Biochemist: The target is a HIT family protein, with this sequence: MNNILFTCGYLDIKTIRHWEGDIMIKQNCLFCNVANGSMDSSTIFENSEFKVVLDPYPAAKGHTLIIPKEHIENIYELDTESASRLFALATHIAKVLKNMYNCDGLNILQNNGKAAGQTVFHFHMHLIPRYDNDDVNIKWETIKIEKDELDSIAREISRKL

The starting minibinder is: GGKFDPSEFLMMLDFLPKMLRINRSILRQMQRILRENAGEMSEEDVALVERVIREVQRIIREHEERYEELKRDLASR

In silico complex, binder last:
Amino acid sequence: MNNILFTCGYLDIKTIRHWEGDIMIKQNCLFCNVANGSMDSSTIFENSEFKVVLDPYPAAKGHTLIIPKEHIENIYELDTESASRLFALATHIAKVLKNMYNCDGLNILQNNGKAAGQTVFHFHMHLIPRYDNDDVNIKWETIKIEKDELDSIAREISRKL
Amino acid sequence: GGKFDPSEFLMMLDFLPKMLRINRSILRQMQRILRENAGEMSEEDVALVERVIREVQRIIREHEERYEELKRDLASR
Repeated sequence: MNNILFTCGYLDIKTIRHWEGDIMIKQNCLFCNVANGSMDSSTIFENSEFKVVLDPYPAAKGHTLIIPKEHIENIYELDTESASRLFALATHIAKVLKNMYNCDGLNILQNNGKAAGQTVFHFHMHLIPRYDNDDVNIKWETIKIEKDELDSIAREISRKL
Repeated sequence: GGKFDPSEFLMMLDFLPKMLRINRSILRQMQRILRENAGEMSEEDVALVERVIREVQRIIREHEERYEELKRDLASR
């Protein structure tokens, strides 16, 4: 039983003595519950580290989510080793999707923070098959920046690496 | 502007009411434990239940605010 909140009938002191640290965070996280099986999903693949599911509200047929099983909120909390394995898995899934759907393109998206559109604060990577003239809207307006300012920004960022 | 969040937005609209119901039930059960048993409980157990109450109340407030925010965003689409 991976999520006591979904199966909770009667609680007592003996049960809550085991509630420490981040247990309440994980039990109240949508993607933790998807990853540990407490919530149903259309699962494509699963290992000890990741769960790959179809998005139940897809932007396009084949819209896929890769979800770490550990409660990692965003890219700033993701360690390098996990990131490498995650992206390797993403390339594998992407090739399967391309072969299966013969899509015209594919977006890989990962949002960090509310301003970037993150709604569930558990890291997840979207793989979205794209087709010419589809209704998927992933666009932004551009801004004007002169070359000298652009170069200055690049130097500033580079100094902080 | 248009922020990209369509699938997780809808998943959260389904998820939050369920979690609110569950967390409100947990809160009532914790309050019952204190009401019925505090005189027989250790100081450690009372402190534990009080911590759980505070945490569940915080989670409920966050989920209520988030759910209302998502409903407003949906109405504006």

All structures and effects of sequence changes here are inferred from a model's predictions, not measured.

How does a binder mutant with D5N and E8L fare?

Structural biologist: The pair is predicted to be harmless, with no gain, so the start remains the incumbent. Binder E8 hydrogen-bonds to target H124 and the backbone of T119 and V120. Leucine instead rests against target F31, T119, H124 and H126, perhaps offsetting the lost bonds. Binder N5 makes no lasting contact.

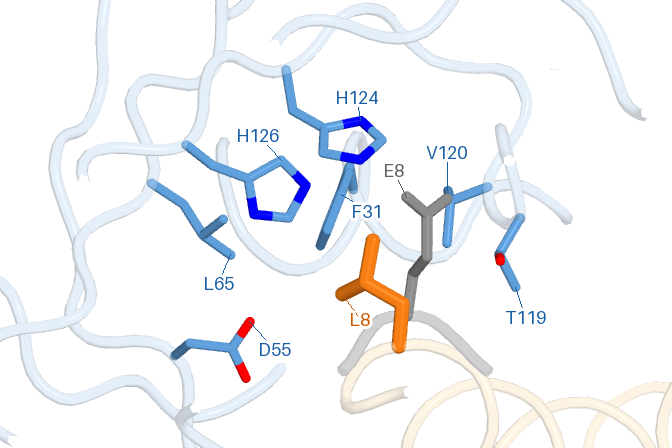
E8L near target F31, T119 and H124, with the old side chain gray, the new one orange and target residues blue. Here and below, any dashes link polar atoms that lie close in one sampled model; only those that persist from model to model count as bonds in the text.

Biochemist: What about F15L?

Structural biologist: It is expected to reduce affinity sharply and is dropped. F15, in the binder's first helix, lies against target N28, C29, L30 and M39. The mutant cannot be placed reliably, suggesting that this patch needs a broader side chain than leucine.

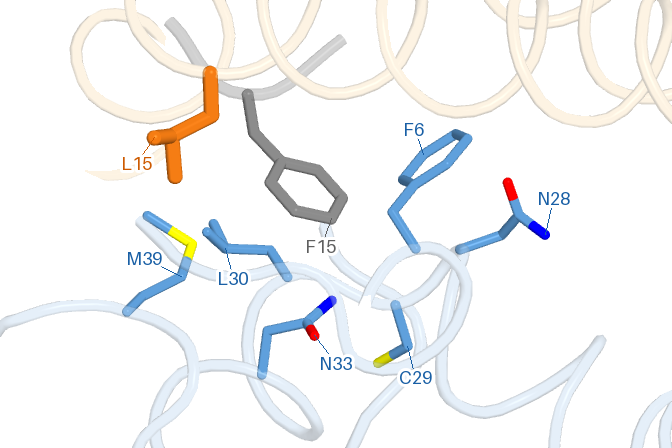
F15L with target N28, C29, L30 and M39.

Biochemist: And R32F?

Structural biologist: Predicted affinity is about the same, and the incumbent stays. Binder R32 hydrogen-bonds to target Y10 and the L11 backbone, while phenylalanine finds no stable partner. Those bonds may be dispensable, or offset by a new salt bridge between binder R51 and target E20.

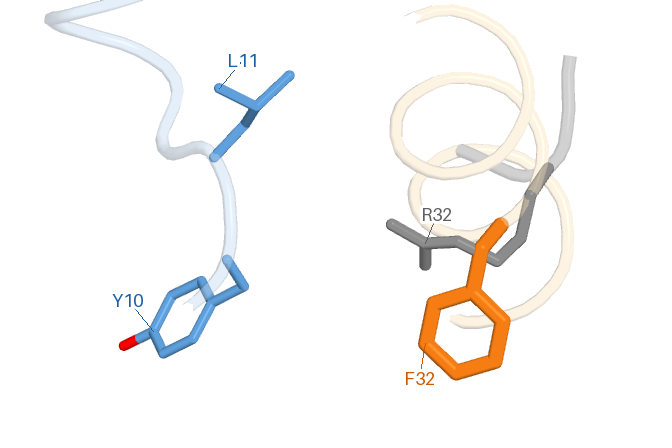
R32F with target Y10 and L11.

Biochemist: What does F15W do?

Structural biologist: This replacement is predicted to be harmless, though it isn't kept. Tryptophan covers the same target residues as phenylalanine: N28, C29, L30 and M39. Taken with the leucine result, that points to a preference for a large aromatic face.

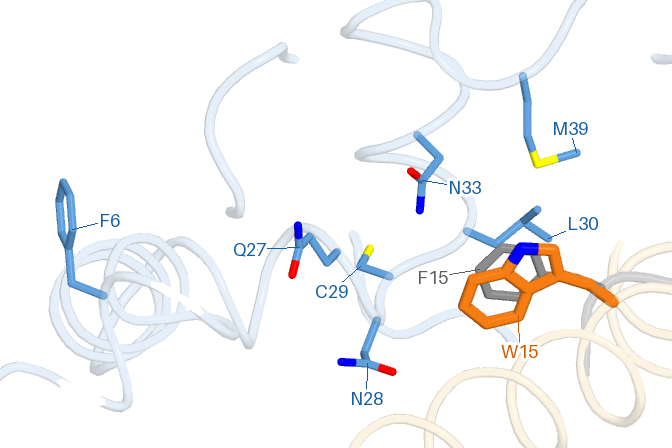
F15W amid target N28, C29, L30 and M39.

Biochemist: How about S7D, N37E and E55L together?

Structural biologist: That mutant is more likely to bind, by the model, and becomes the incumbent. Binder position 7 gives up a hydrogen bond to target D55 and contact with Y57, and only grazes H124 and H126. Position 37 stays off the interface. On the binder's second helix, L55 meets target M24 as glutamate did, plausibly a better match for that nonpolar side chain, but no single replacement can be credited.

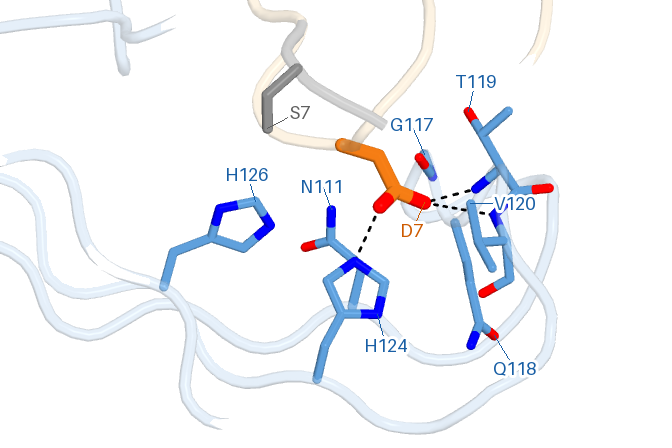
S7D near target H124 and H126, with the old binder laid onto the new pose.

Biochemist: What happens with G2H and I33M?

Structural biologist: Together they are expected to enhance affinity, and both carry forward. Binder I33 scarcely reaches target L11 and I16, whereas the longer, flexible methionine settles against both. Binder H2 has no persistent contact. Better hydrophobic packing is a reasonable guess, although neither replacement appears alone.

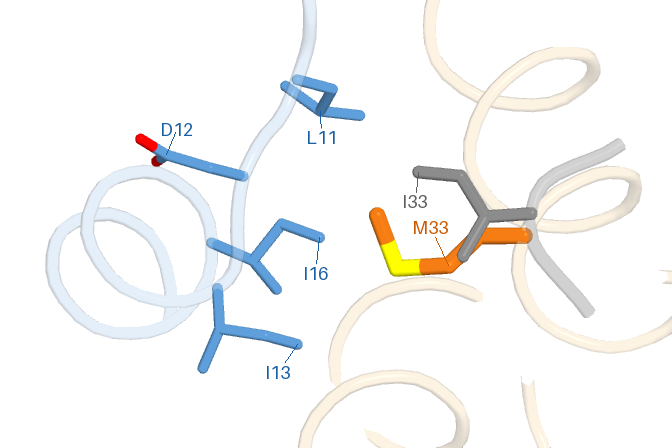
I33M beside target L11 and I16.

Biochemist: And going back to serine with D7S?

Structural biologist: The reversal is predicted to be neutral, so aspartate stays. In the incumbent, binder D7 lies against target Y57 and the similarly charged D55. Serine restores the hydrogen bond to D55 without benefit, suggesting that position 7 contributed little to the earlier gain.

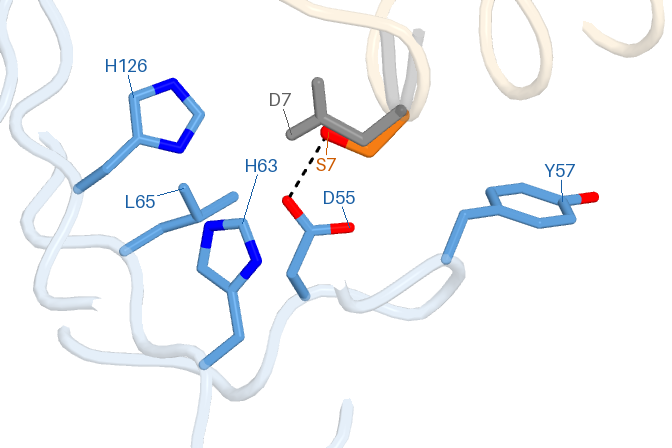
D7S beside target D55 and Y57.

Biochemist: What about D5P, in the binder's opening loop?

Structural biologist: By the model, binding is about as likely as before, and the incumbent stands. Binder D5 hydrogen-bonds to target N111 and makes backbone-mediated bonds with G117 and T119. Proline, lacking both a carboxylate and a backbone NH, simply leans on G117. A bond gained between binder D14 and target Y57 may compensate.

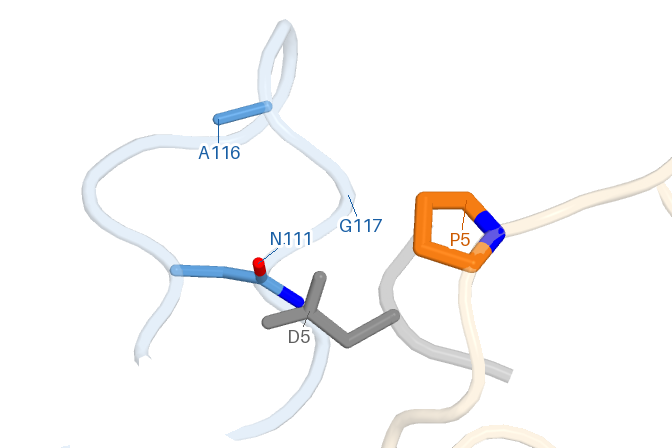
D5P near target N111 and G117, with the old binder laid onto the new pose.

Biochemist: How does I22F fare?

Structural biologist: It is predicted to be harmful and is discarded. Binder I22 only brushes target L5. Phenylalanine reaches target C8 and Q27, but binder I59 loses touch with target M24. The bulkier ring may disturb neighboring packing.

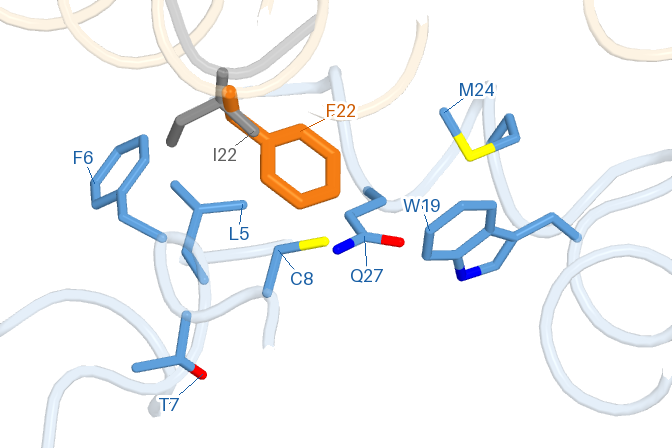
I22F among target L5, C8, M24 and Q27.

Biochemist: And M19F with Q29F?

Structural biologist: This mutant is far less likely to bind, by the model, so neither replacement stays. Binder position 19 keeps target N28 but trades L5 for N33, while position 29 still meets target L11. A rigid nonpolar ring may sit poorly between asparagines, but the contacts don't explain so large a drop, and either replacement could be responsible.

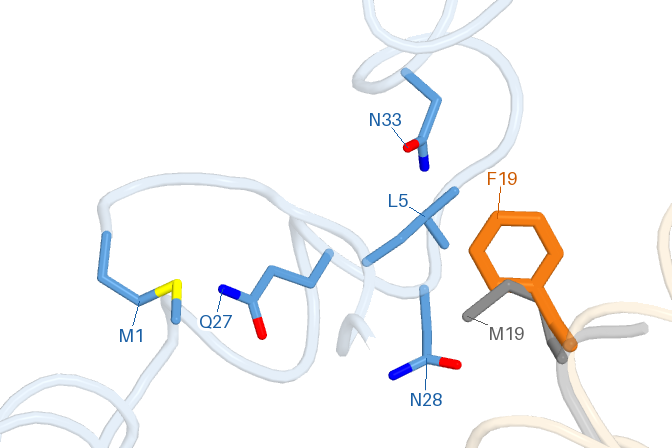
M19F with target L5, N28 and N33.

Biochemist: What does F9V do?

Structural biologist: It is predicted to be helpful and joins the incumbent. Both side chains only skim target T119, so the benefit seems indirect. Binder F4 gains contact with target K114, binder L70 with target T119, and binder D14 hydrogen-bonds to target Y57. A smaller residue here may let its neighbors settle closer.

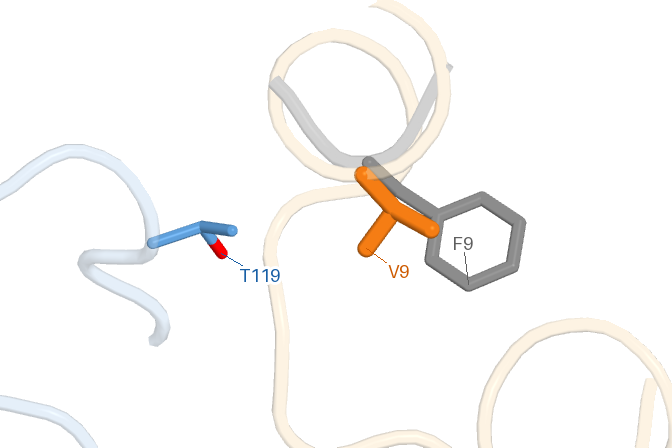
F9V beside target T119.

Biochemist: How about D5H, E8D and I26V?

Structural biologist: The combination is expected to reduce affinity and is set aside. Histidine loses the binder loop's bonds to target N111, G117 and T119. The shorter binder D8 still bonds to target H124, but loses the T119 and V120 backbone bonds and sits near the negative D55. Binder V26 keeps target W19 but loses I4. Any of these could contribute.

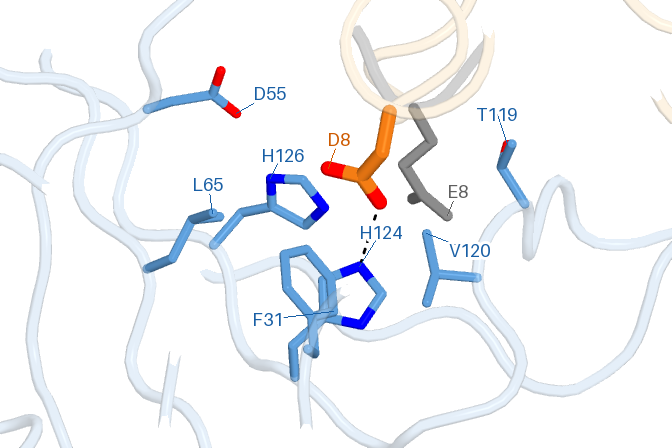
E8D among target D55, T119, V120 and H124.

Biochemist: And M12N?

Structural biologist: The model makes this mutant less likely to bind, so methionine stays. Binder M12 nestles against target L30 and V120, which asparagine hardly reaches. A short polar amide seems a poor partner for those hydrophobic side chains. Binder F4 and D5 lose contacts too.

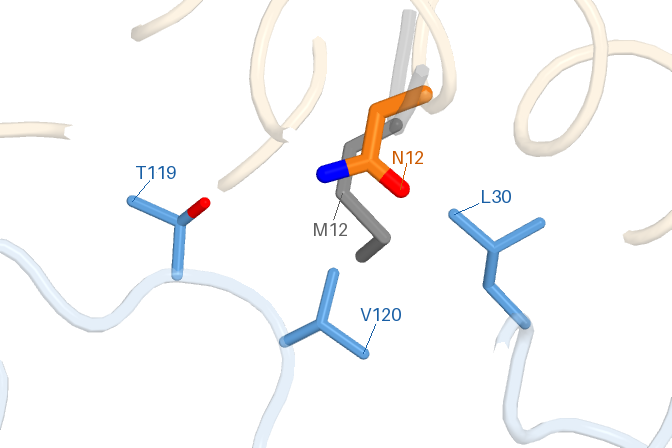
M12N with target L30, T119 and V120.

Biochemist: What comes of L10A, N23S and Q29M?

Structural biologist: They are predicted to be harmful as a set, and none is kept. Binder A10 still touches target Y57, but the shorter serine at 23 loses the hydrogen bond to target N28. Methionine at 29 retains target L11 and loses G9. The missing bond is a plausible cause, though it isn't isolated.

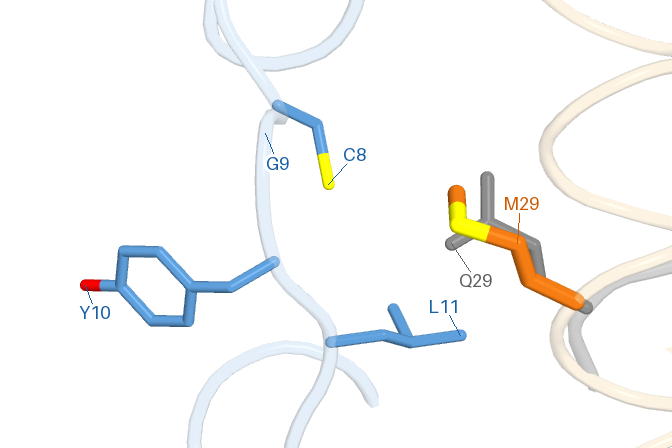
Q29M near target G9 and L11.

Biochemist: What about V9N?

Structural biologist: Expected affinity falls, and valine stays. Asparagine has the same marginal contact with target T119, but binder F4 leaves target K114 and T119, and binder D5 loses its backbone bond to target G117. Since valine also beats phenylalanine, a side chain both small and nonpolar may best seat the nearby loop.

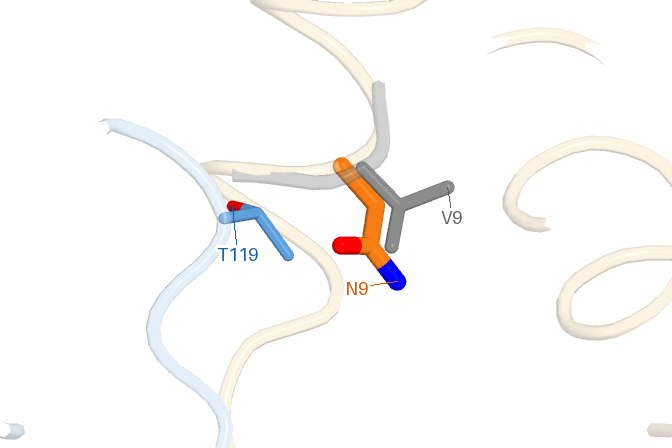
V9N beside target T119.

Biochemist: And M19Q?

Structural biologist: It is predicted to be harmless, leaving the incumbent in place. Binder M19 lies against target I4, L5 and N28, whereas glutamine hydrogen-bonds to target N28 and the Q27 backbone. Binder H63 loses its own bond to N28. Polar bonding apparently substitutes for packing when the side chain stays long and flexible.

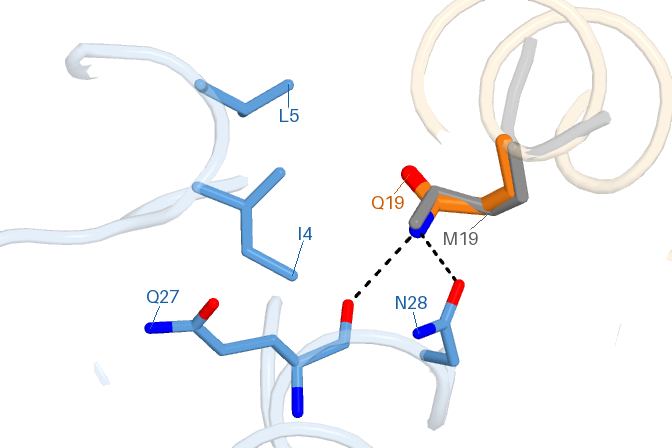
M19Q among target I4, L5, Q27 and N28.

Biochemist: Which design is best overall?

Structural biologist: The one carrying G2H, S7D, F9V, I33M, N37E and E55L. By the model, it is far more likely to bind than the start, and its interface is confidently predicted. Its sequence is: GHKFDPDEVLMMLDFLPKMLRINRSILRQMQRMLREEAGEMSEEDVALVERVIRLVQRIIREHEERYEELKRDLASR

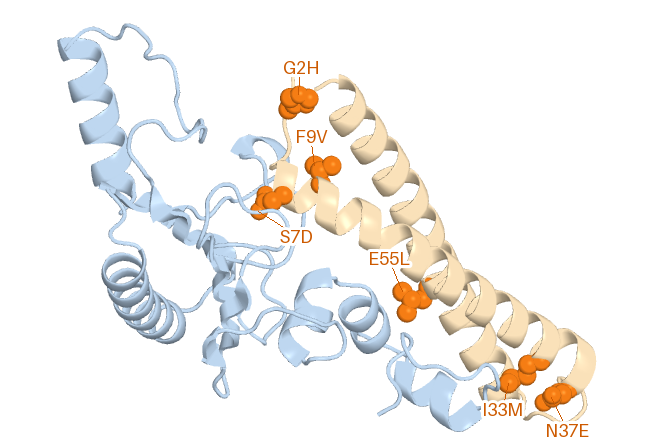
The whole final complex, with the target pale blue, the binder pale orange and side chains that differ from the start as orange spheres.

Biochemist: So what does this target want from a binder?

Structural biologist: The predictions favor a hydrophobic face on the first helix around target L30, with a large aromatic at binder position 15 and methionine at 12, alongside M11, which is never varied. Further along, binder I26, M33 and L55 cover target W19, L11, I16 and M24, though the support for those choices comes from combined replacements. Position 9 does best small and nonpolar, and position 19 accepts flexible methionine or glutamine.

Polar contacts surround this packing. Binder E8 bonds to target T119, V120 and H124, binder N23 to target N28, and binder D45, R51 and E69 form salt bridges with target R17, E20 and K114, respectively. Not every hydrogen bond looks essential, since mutants lacking those at 5, 8 or 32 hold level.

The predictions disfavor leucine at 15, asparagine at 9 or 12, and phenylalanine at 9, at 22, or at 19 and 29 together. They also disfavor the combinations that include aspartate at 8 or serine at 23.